The target is the CF0 B subunit of ATP synthase from Mesangiospermae.

Target sequence: MRGAIERLEKARARLRKVEIEADQFRVNGYSEIEREKLNLINSTYKILEQLENYKNETIYFEQQRAINQVRQRVFQQALQGALGTLNSSLNNVLHLRTISANIGLFGVMKEITD

Starting antibody Fv, with heavy (H:) and light (L:) chains each numbered sequentially: VH: EVKLHQSGAELVNPGASVKISCKAPGYTFSDFQMEWVKQRPGHGLEWIGEILPVIGLTNYNEKFKDKATFTADTSSNTAYMQLSSLTSDDSAVYYCAKVAIKYWGQGTTVTVSS VL: DIELTQSPSSMYASLGERVTITCKASQDIDDLFNWFQQKPGKSPKTLIYHATNLADGVPSRFSGSGSGQDYSLIISSLEFEDMGIYYCLQLYSSPFTFGGGTKLELK

Computed backbone of the complex, before any changes:
Amino acid sequence: MRGAIERLEKARARLRKVEIEADQFRVNGYSEIEREKLNLINSTYKILEQLENYKNETIYFEQQRAINQVRQRVFQQALQGALGTLNSSLNNVLHLRTISANIGLFGVMKEITD
Amino acid sequence: EVKLHQSGAELVNPGASVKISCKAPGYTFSDFQMEWVKQRPGHGLEWIGEILPVIGLTNYNEKFKDKATFTADTSSNTAYMQLSSLTSDDSAVYYCAKVAIKYWGQGTTVTVSS
Amino acid sequence: DIELTQSPSSMYASLGERVTITCKASQDIDDLFNWFQQKPGKSPKTLIYHATNLADGVPSRFSGSGSGQDYSLIISSLEFEDMGIYYCLQLYSSPFTFGGGTKLELK
């Protein structure tokens, strides 16, 4: 029981770091997206691995689902920022098709990881 | 800047209940923990607990487990804290906070008449 | 529970002075640590989050340092508007806990 509580608290600490990173990504804008994307993915993956060690805990399964939703929302916001930047700079038709295709690909990945 | 808007001051009788609301921007509401904090002169600040609105997952400070109940309404981007069985010790300013307590609400003063 | 020992509990300082406030945690808190300011009758305002990051709209004269158990808030050159009470906060482990506060007053 104490070991399970410690693992839960460590998982919660990782969630707080994911929250901080997600908010920083939004505040810093699109130009920071690739760097923060990699950091967020790595942080989220570590939290998901830790949560898998609590396999019989309903709370942990719900936290894992919440982490995935936060990750997906931050990633989608980053891609929308990328699209906005490209639209303001260049020919919108070709660049929108490329970014929309990548967004669609990540949507498929989201369905797979859920 | 994430702006959190709390409901107004409450003057209540001992033994009654009160429900405080906190509204957050939609992009931060569902996927980020809502934190609740109590502040009284002479007692400093105390963390009451948190809720993850997307799944309703709660985490209470043991000290407040029988006092506070958290709920969240994702359709209105509003979280609620209900305080039950009010006593003079519950007279305080209550804050909501978001993103690992980076953003603070304006506070809600609860006064329990004696 | 993780105890935060904040020092000093109060202080007087002159305009332009460098001010340092310290906070010691009872265990390693992995930089999950914030500093915030509160003025009378106002809500808290976060100055530093995640140990060293300056919050949006906070003047660059504020900085945070430290790691593990020992954290510091530094005001490089005190201004009149910096009067108020400063608090530290750990977010590593439930329950989250706060320092006792440092009241900063001008001489």

Nothing here is measured in a laboratory: structures and outcomes alike are computed predictions.

Should H:Gln33→Ala, L:Tyr92→Phe and L:Phe96→Leu be adopted, the target is predicted to be held more tightly. The starting antibody has no reliable pose, whereas this candidate docks with the H:Ala33 backbone hydrogen-bonded to the target's Glu19 and L:Leu96 against Arg16. L:Phe92 only grazes Glu9, Ala13 and Arg16. Smaller side chains at H:33 and L:96 may let the target approach, although no single mutation can be credited. This becomes the baseline.

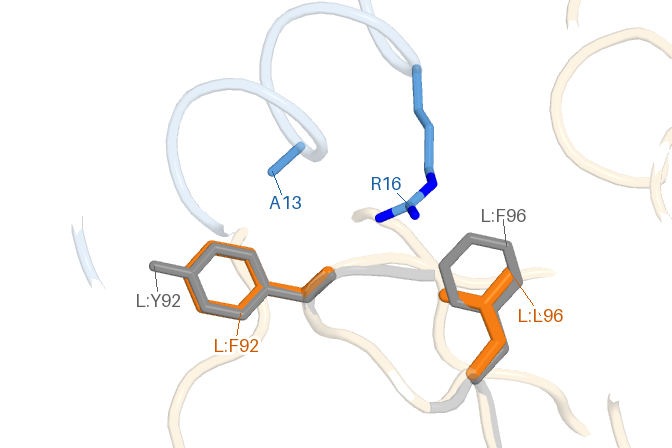
L:Tyr92→Phe and L:Phe96→Leu near Ala13 and Arg16, with old side chains gray (overlaid on the new pose), new ones orange and target residues blue. Dashes in these pictures mark polar contacts in a single prediction; the description keeps to bonds found in a majority of the models.

Introduced into the baseline, H:Leu52→Tyr produces a predicted gain in binding. In the second heavy-chain loop, leucine touches only Tyr45; tyrosine also reaches Leu15 and Leu48, plausibly covering more of this hydrophobic patch, while H:Ile55 gains contact with Glu49. The mutation is kept.

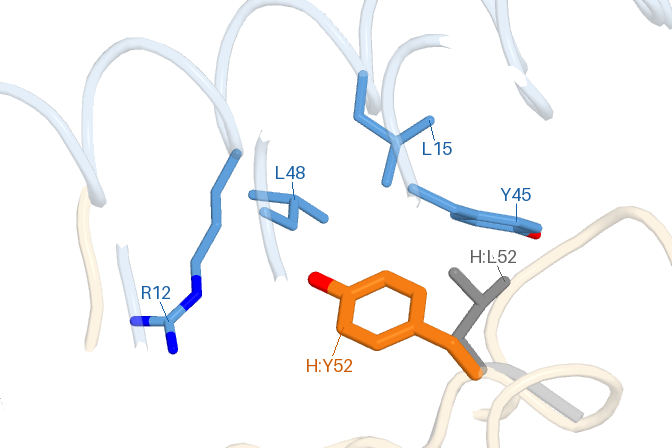
H:Leu52→Tyr with Arg12, Leu15, Tyr45 and Leu48.

In the event of H:Tyr52→Phe, H:Leu57→Ala and H:Val99→Thr, predicted affinity falls sharply. H:Phe52 retains only Leu15, and the short H:Ala57 gives up Leu48 and Glu52, though H:Thr99 still meets Asp23. Neighbouring residues also lose contact with Leu38 and Tyr45. Thinner hydrophobic packing is a likely cause, and the baseline stands.

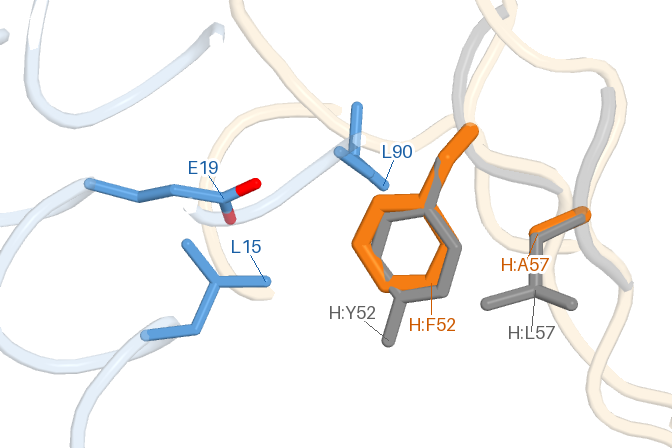
H:Tyr52→Phe and H:Leu57→Ala with Leu15, Glu19 and Leu90, the old binder overlaid on the new pose.

With L:Leu32→Val, L:Ser94→Met and L:Leu96→His, the modelled grip is far looser than before, and no credible pose remains. In the baseline, L:Leu32 lies against Ala13 and Lys17, L:Ser94 hydrogen-bonds to Glu9, and L:Leu96 meets Arg16. Valine has less reach and methionine lacks serine's hydroxyl, but their effects cannot be separated from that of histidine. None is kept.

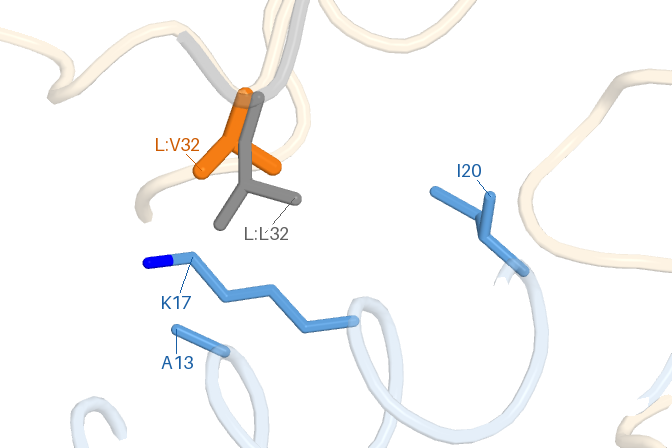
L:Leu32→Val near Ala13, Lys17 and Ile20, the variant overlaid on the earlier pose.

Should H:Asp31→Met, H:Glu50→Tyr and L:Leu32→Val be adopted, binding is expected to be much weaker. The model again cannot place the antibody with confidence. Tyrosine cannot reproduce the salt bridge from H:Glu50 to Arg16, and the other mutations replace residues touching Leu38 and Tyr45 (H:Asp31) and Ala13 and Lys17 (L:Leu32). Any could be responsible, and all are discarded.

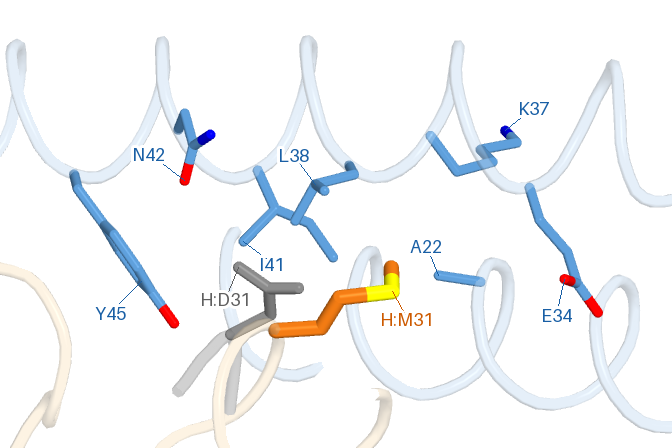
H:Asp31→Met with Ala22, Glu34, Leu38, Ile41, Asn42 and Tyr45.

Introduced alone, L:Leu96→Thr produces a large predicted loss in binding, leaving no dependable pose. Leucine in this third light-chain loop rests against Arg16, and the shorter, more polar threonine probably supports that long side chain poorly. Leucine stays.

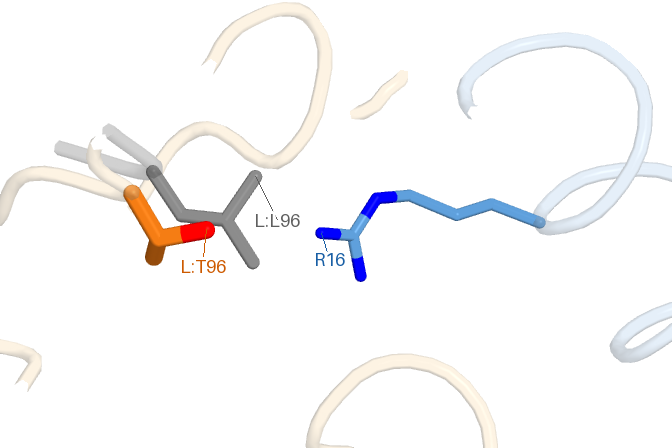
L:Leu96→Thr beside Arg16.

In the event of L:Leu96→Glu, affinity will probably decrease steeply. Glutamate replaces packing on Arg16 with salt bridges to Arg12 and Arg16, and H:Glu35 and H:Glu50 form further bridges to these arginines. However, heavy-chain contacts with Tyr45, Leu48 and Glu49 are lost. The new charge pairs may not repay the cost of burying clustered acids and disturbing that patch. The baseline is unchanged.

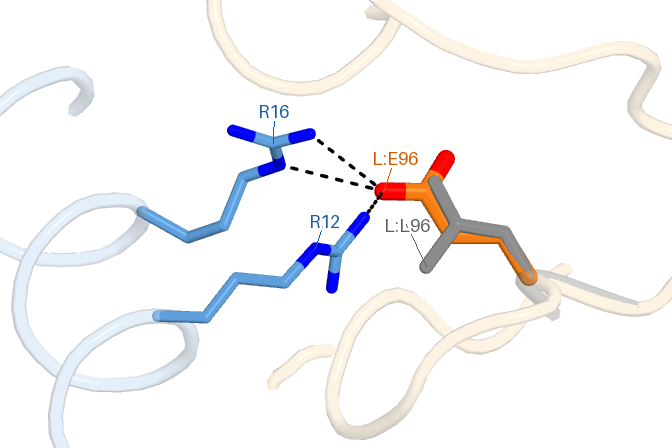
L:Leu96→Glu with Arg12 and Arg16, the old binder overlaid on the new pose.

The H:Asp31→Asn, H:Tyr52→Trp variant has a much looser predicted grip. H:Asn31 keeps Leu38 but loses the backbone hydrogen bond to Tyr45. Tryptophan touches Tyr45 without reaching Leu15 or Leu48, suggesting that extra bulk need not improve coverage. A new contact between H:Phe32 and Asp23 does not rescue the candidate, which is dropped.

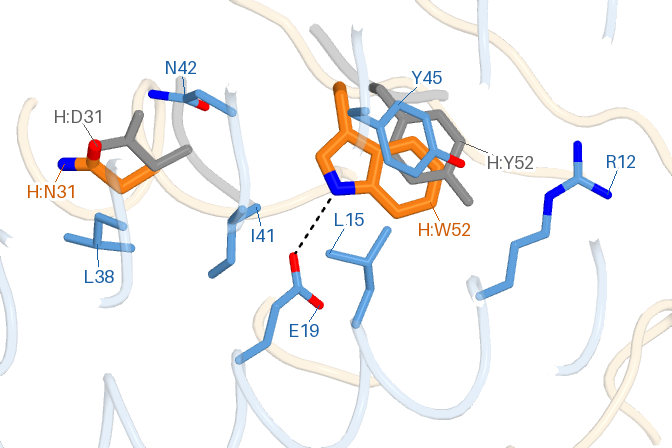
H:Tyr52→Trp and H:Asp31→Asn with Leu15, Leu38, Asn42 and Tyr45.

Should L:Leu91→Phe, L:Phe92→Trp and L:Leu96→His be adopted, the modelled hold on the target will be far weaker. L:Phe91 keeps the backbone hydrogen bond to Arg16 and adds packing on Arg16 and Ile20, L:Trp92 settles against Ala13, and L:His96 hydrogen-bonds to Arg16. These richer contacts do not explain the loss, and the mutations are set aside.

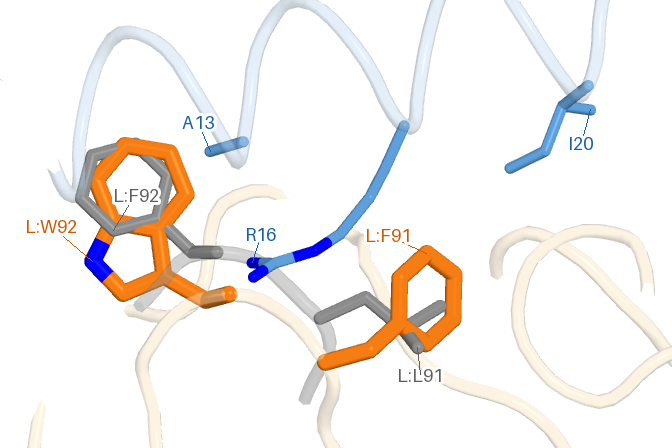
L:Leu91→Phe and L:Phe92→Trp with Ala13, Arg16 and Ile20.

Introduced into the baseline, H:Tyr52→Val and L:Asp30→Gln produce a large computed loss in binding. Valine retains Tyr45 but falls short of Leu15 and Leu48, while neutral glutamine gives up the salt bridge to Lys17. Either loss could matter, despite L:Phe92 moving closer to Ala13. Neither mutation is retained.

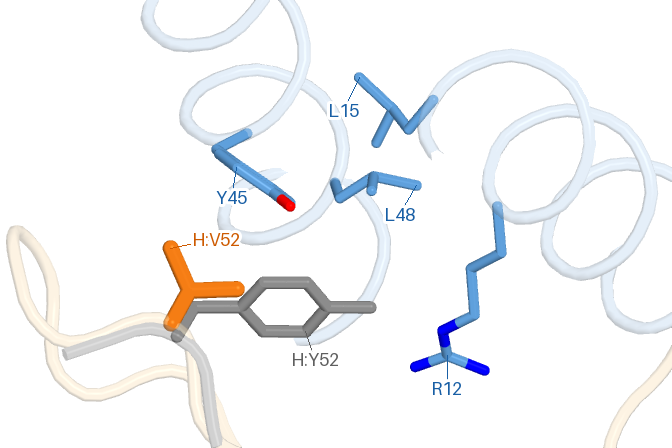
H:Tyr52→Val with Arg12, Leu15, Tyr45 and Leu48.

In the event of L:Ser93→Gly, affinity will probably stay about the same. Both residues merely brush Glu9 and Arg16, so the serine side chain appears to contribute little. The baseline keeps serine.

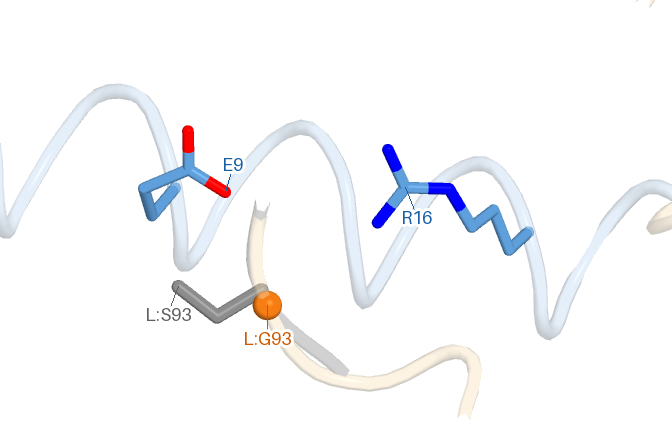
L:Ser93→Gly near Glu9 and Arg16.

The H:Asp31→Tyr, H:Phe32→Tyr variant's predicted grip is tighter than before. In the first heavy-chain loop, H:Tyr31 preserves the contacts with Leu38 and Tyr45 and adds Asn42. H:Tyr32 still lies against Glu19, Ala22 and Leu38, and now hydrogen-bonds to the backbone of Asp23. The H:Ala100 backbone also bonds to Glu19, although H:Ile55 leaves Glu49. Adding polar contacts while preserving ring packing plausibly helps, and both mutations enter the baseline.

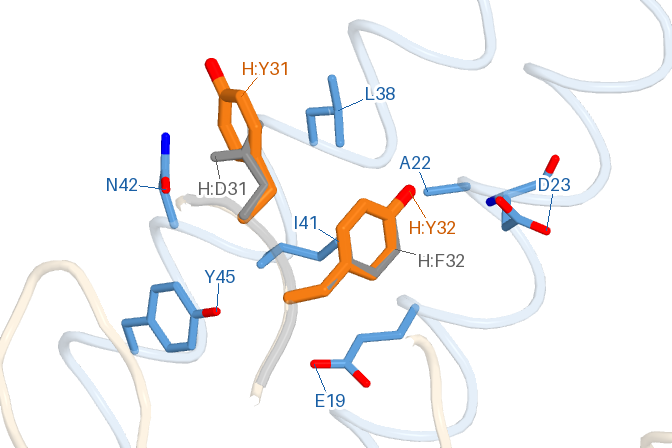
H:Phe32→Tyr and H:Asp31→Tyr with Glu19, Ala22, Asp23, Leu38, Asn42 and Tyr45.

Should H:Ser30→Phe, H:Tyr52→Leu and H:Val54→Ala be adopted, the target is expected to be held more tightly. H:Phe30 only skims Asn42 and Tyr45, but H:Ala54 meets Tyr45 where valine had no stable contact. The restored H:Leu52 gives up Leu48 yet now touches both Leu15 and Tyr45, so tyrosine is dispensable in this setting. H:Tyr27 also engages Glu34 and Leu38. The loops may seat better together, and all three mutations are carried forward.

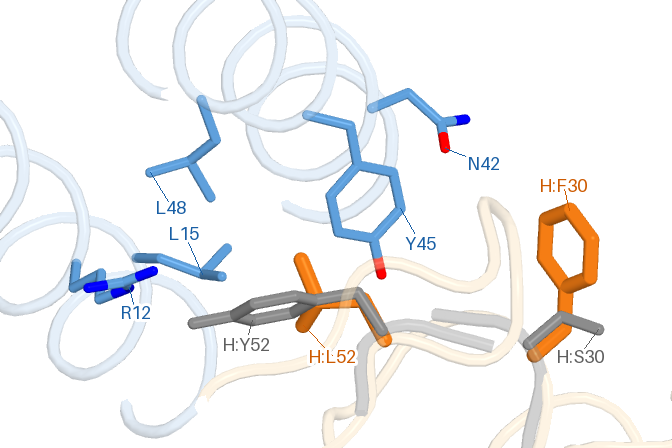
H:Tyr52→Leu and H:Ser30→Phe with Leu15, Asn42, Tyr45 and Leu48.

Introduced into this baseline, H:Leu57→Tyr produces a large predicted loss in binding. Tyrosine keeps Leu48 and Glu52 and adds packing and a hydrogen bond with Arg12. L:Leu96 draws closer to Arg16, while H:Tyr31 loses Asn42. These changes hardly account for so large a fall, and leucine is retained.

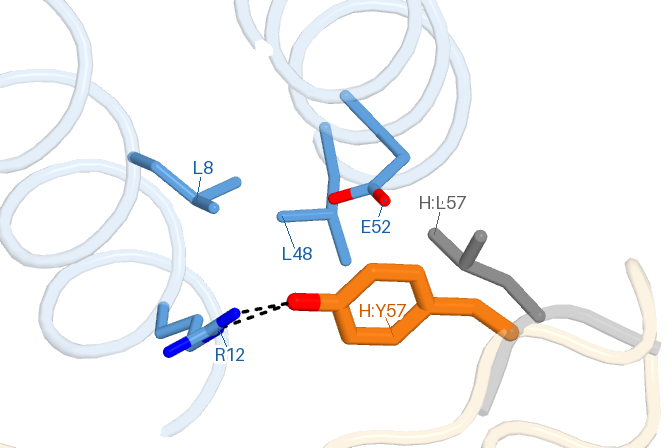
H:Leu57→Tyr with Leu8, Arg12, Leu48 and Glu52.

In the event of H:Tyr31→Asn, H:Tyr32→Phe and L:Leu96→Phe, affinity will probably decrease. H:Asn31 loses Asn42, and H:Phe32 loses Leu38 and the hydrogen bond to Asp23. L:Phe96 presses on Arg16, which leucine only grazes in this baseline, and the L:Phe92 backbone bonds to it. However, the H:Glu50 salt bridge to Arg16 and the H:Tyr103 hydrogen bond to Arg26 disappear. The lost contacts may outweigh the new ones, and the baseline stands.

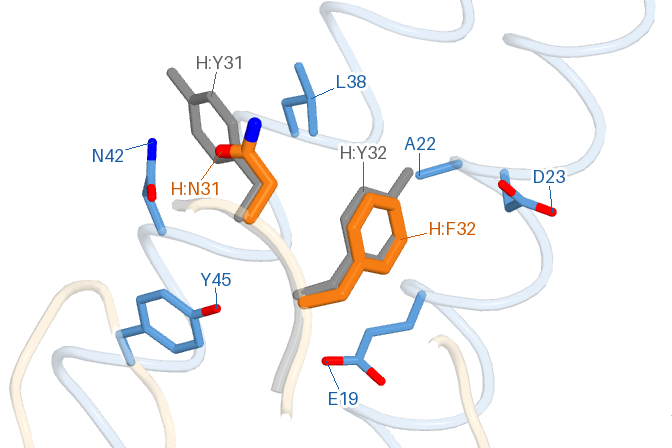
H:Tyr32→Phe and H:Tyr31→Asn with Glu19, Ala22, Asp23, Leu38, Asn42 and Tyr45.

With H:Tyr32→Leu and L:Tyr49→Phe, the computed grip is far looser than before. H:Leu32 keeps only Glu19, losing Ala22, Leu38 and the bond to Asp23. In the framework, L:Phe49 still touches Ile20 and Gln24 but has no hydroxyl to bond with Gln24, and L:His50 leaves Ile20. Either tyrosine may be important, and both stay.

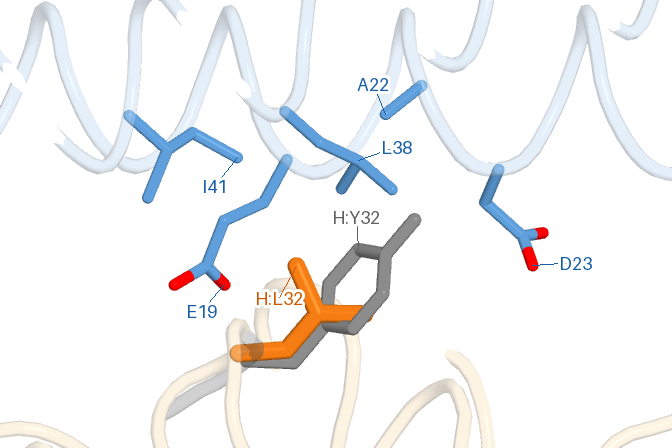
H:Tyr32→Leu with Glu19, Ala22, Asp23, Leu38 and Ile41.

Should H:Tyr27→Asn be adopted, the target is predicted to be held about equally tightly. Tyrosine contacts Arg26, Glu34 and Leu38 and hydrogen-bonds to Glu34, whereas asparagine only brushes Arg26. H:Leu57 also loses Leu48, and H:Tyr103 its bond to Arg26. These contacts appear less important than they look, and the baseline is left as it is.

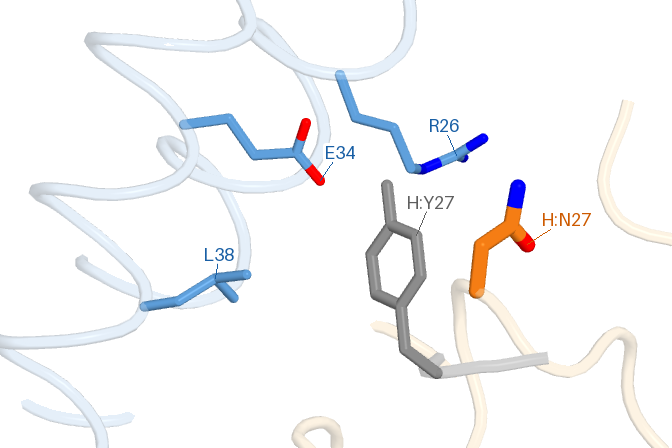
H:Tyr27→Asn with Arg26, Glu34 and Leu38.

The best design overall is therefore the baseline established by H:Ser30→Phe, H:Tyr52→Leu and H:Val54→Ala. Relative to the start, it carries H:Phe30, H:Tyr31, H:Tyr32, H:Ala33, H:Ala54, L:Phe92 and L:Leu96. Its interface is modelled with confidence, and its predicted binding is far better.

Final sequence: VH: EVKLHQSGAELVNPGASVKISCKAPGYTFFYYAMEWVKQRPGHGLEWIGEILPAIGLTNYNEKFKDKATFTADTSSNTAYMQLSSLTSDDSAVYYCAKVAIKYWGQGTTVTVSS VL: DIELTQSPSSMYASLGERVTITCKASQDIDDLFNWFQQKPGKSPKTLIYHATNLADGVPSRFSGSGSGQDYSLIISSLEFEDMGIYYCLQLFSSPLTFGGGTKLELK

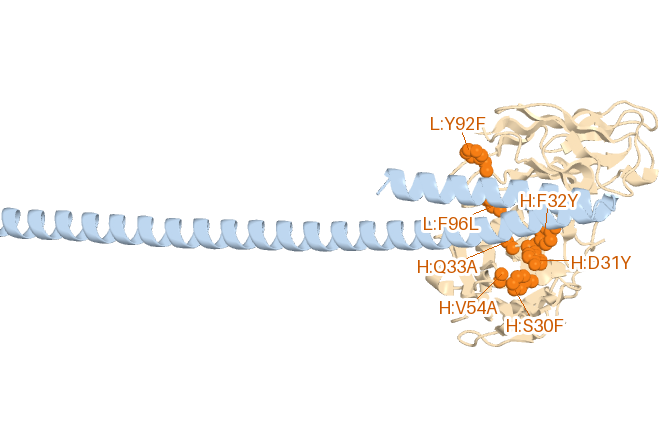
The final complex, with the target pale blue, the binder pale orange and side chains that differ from the start as orange spheres.

Against this helical target, the predictions favor a binder that covers two hydrophobic patches and pairs with the charges nearby. Around Ala22 and Leu38, they favor tyrosines at H:31 and H:32, the latter combining ring packing with a hydrogen bond to Asp23, beside a small H:Ala33 whose backbone bonds to Glu19. Around Leu15, Tyr45 and Leu48, they favor leucine or tyrosine at H:52 according to its neighbours, alanine at H:54 and leucine at H:57.

The favored design also retains salt bridges from H:Glu50 to Arg16, L:Asp30 to Lys17 and H:Lys102 to Asp23, hydrogen bonds from L:Ser94 to Glu9 and L:Tyr49 to Gln24, and packing by L:Leu32, although none is tested in isolation. Beside Arg16, the predictions prefer the moderate, nonpolar leucine at L:96, while H:27 and L:93 tolerate the smaller residues tried. They disfavor threonine or glutamate at L:96, tyrosine at H:57 and the combination of bulkier rings tried in the third light-chain loop, even where such mutations add contacts.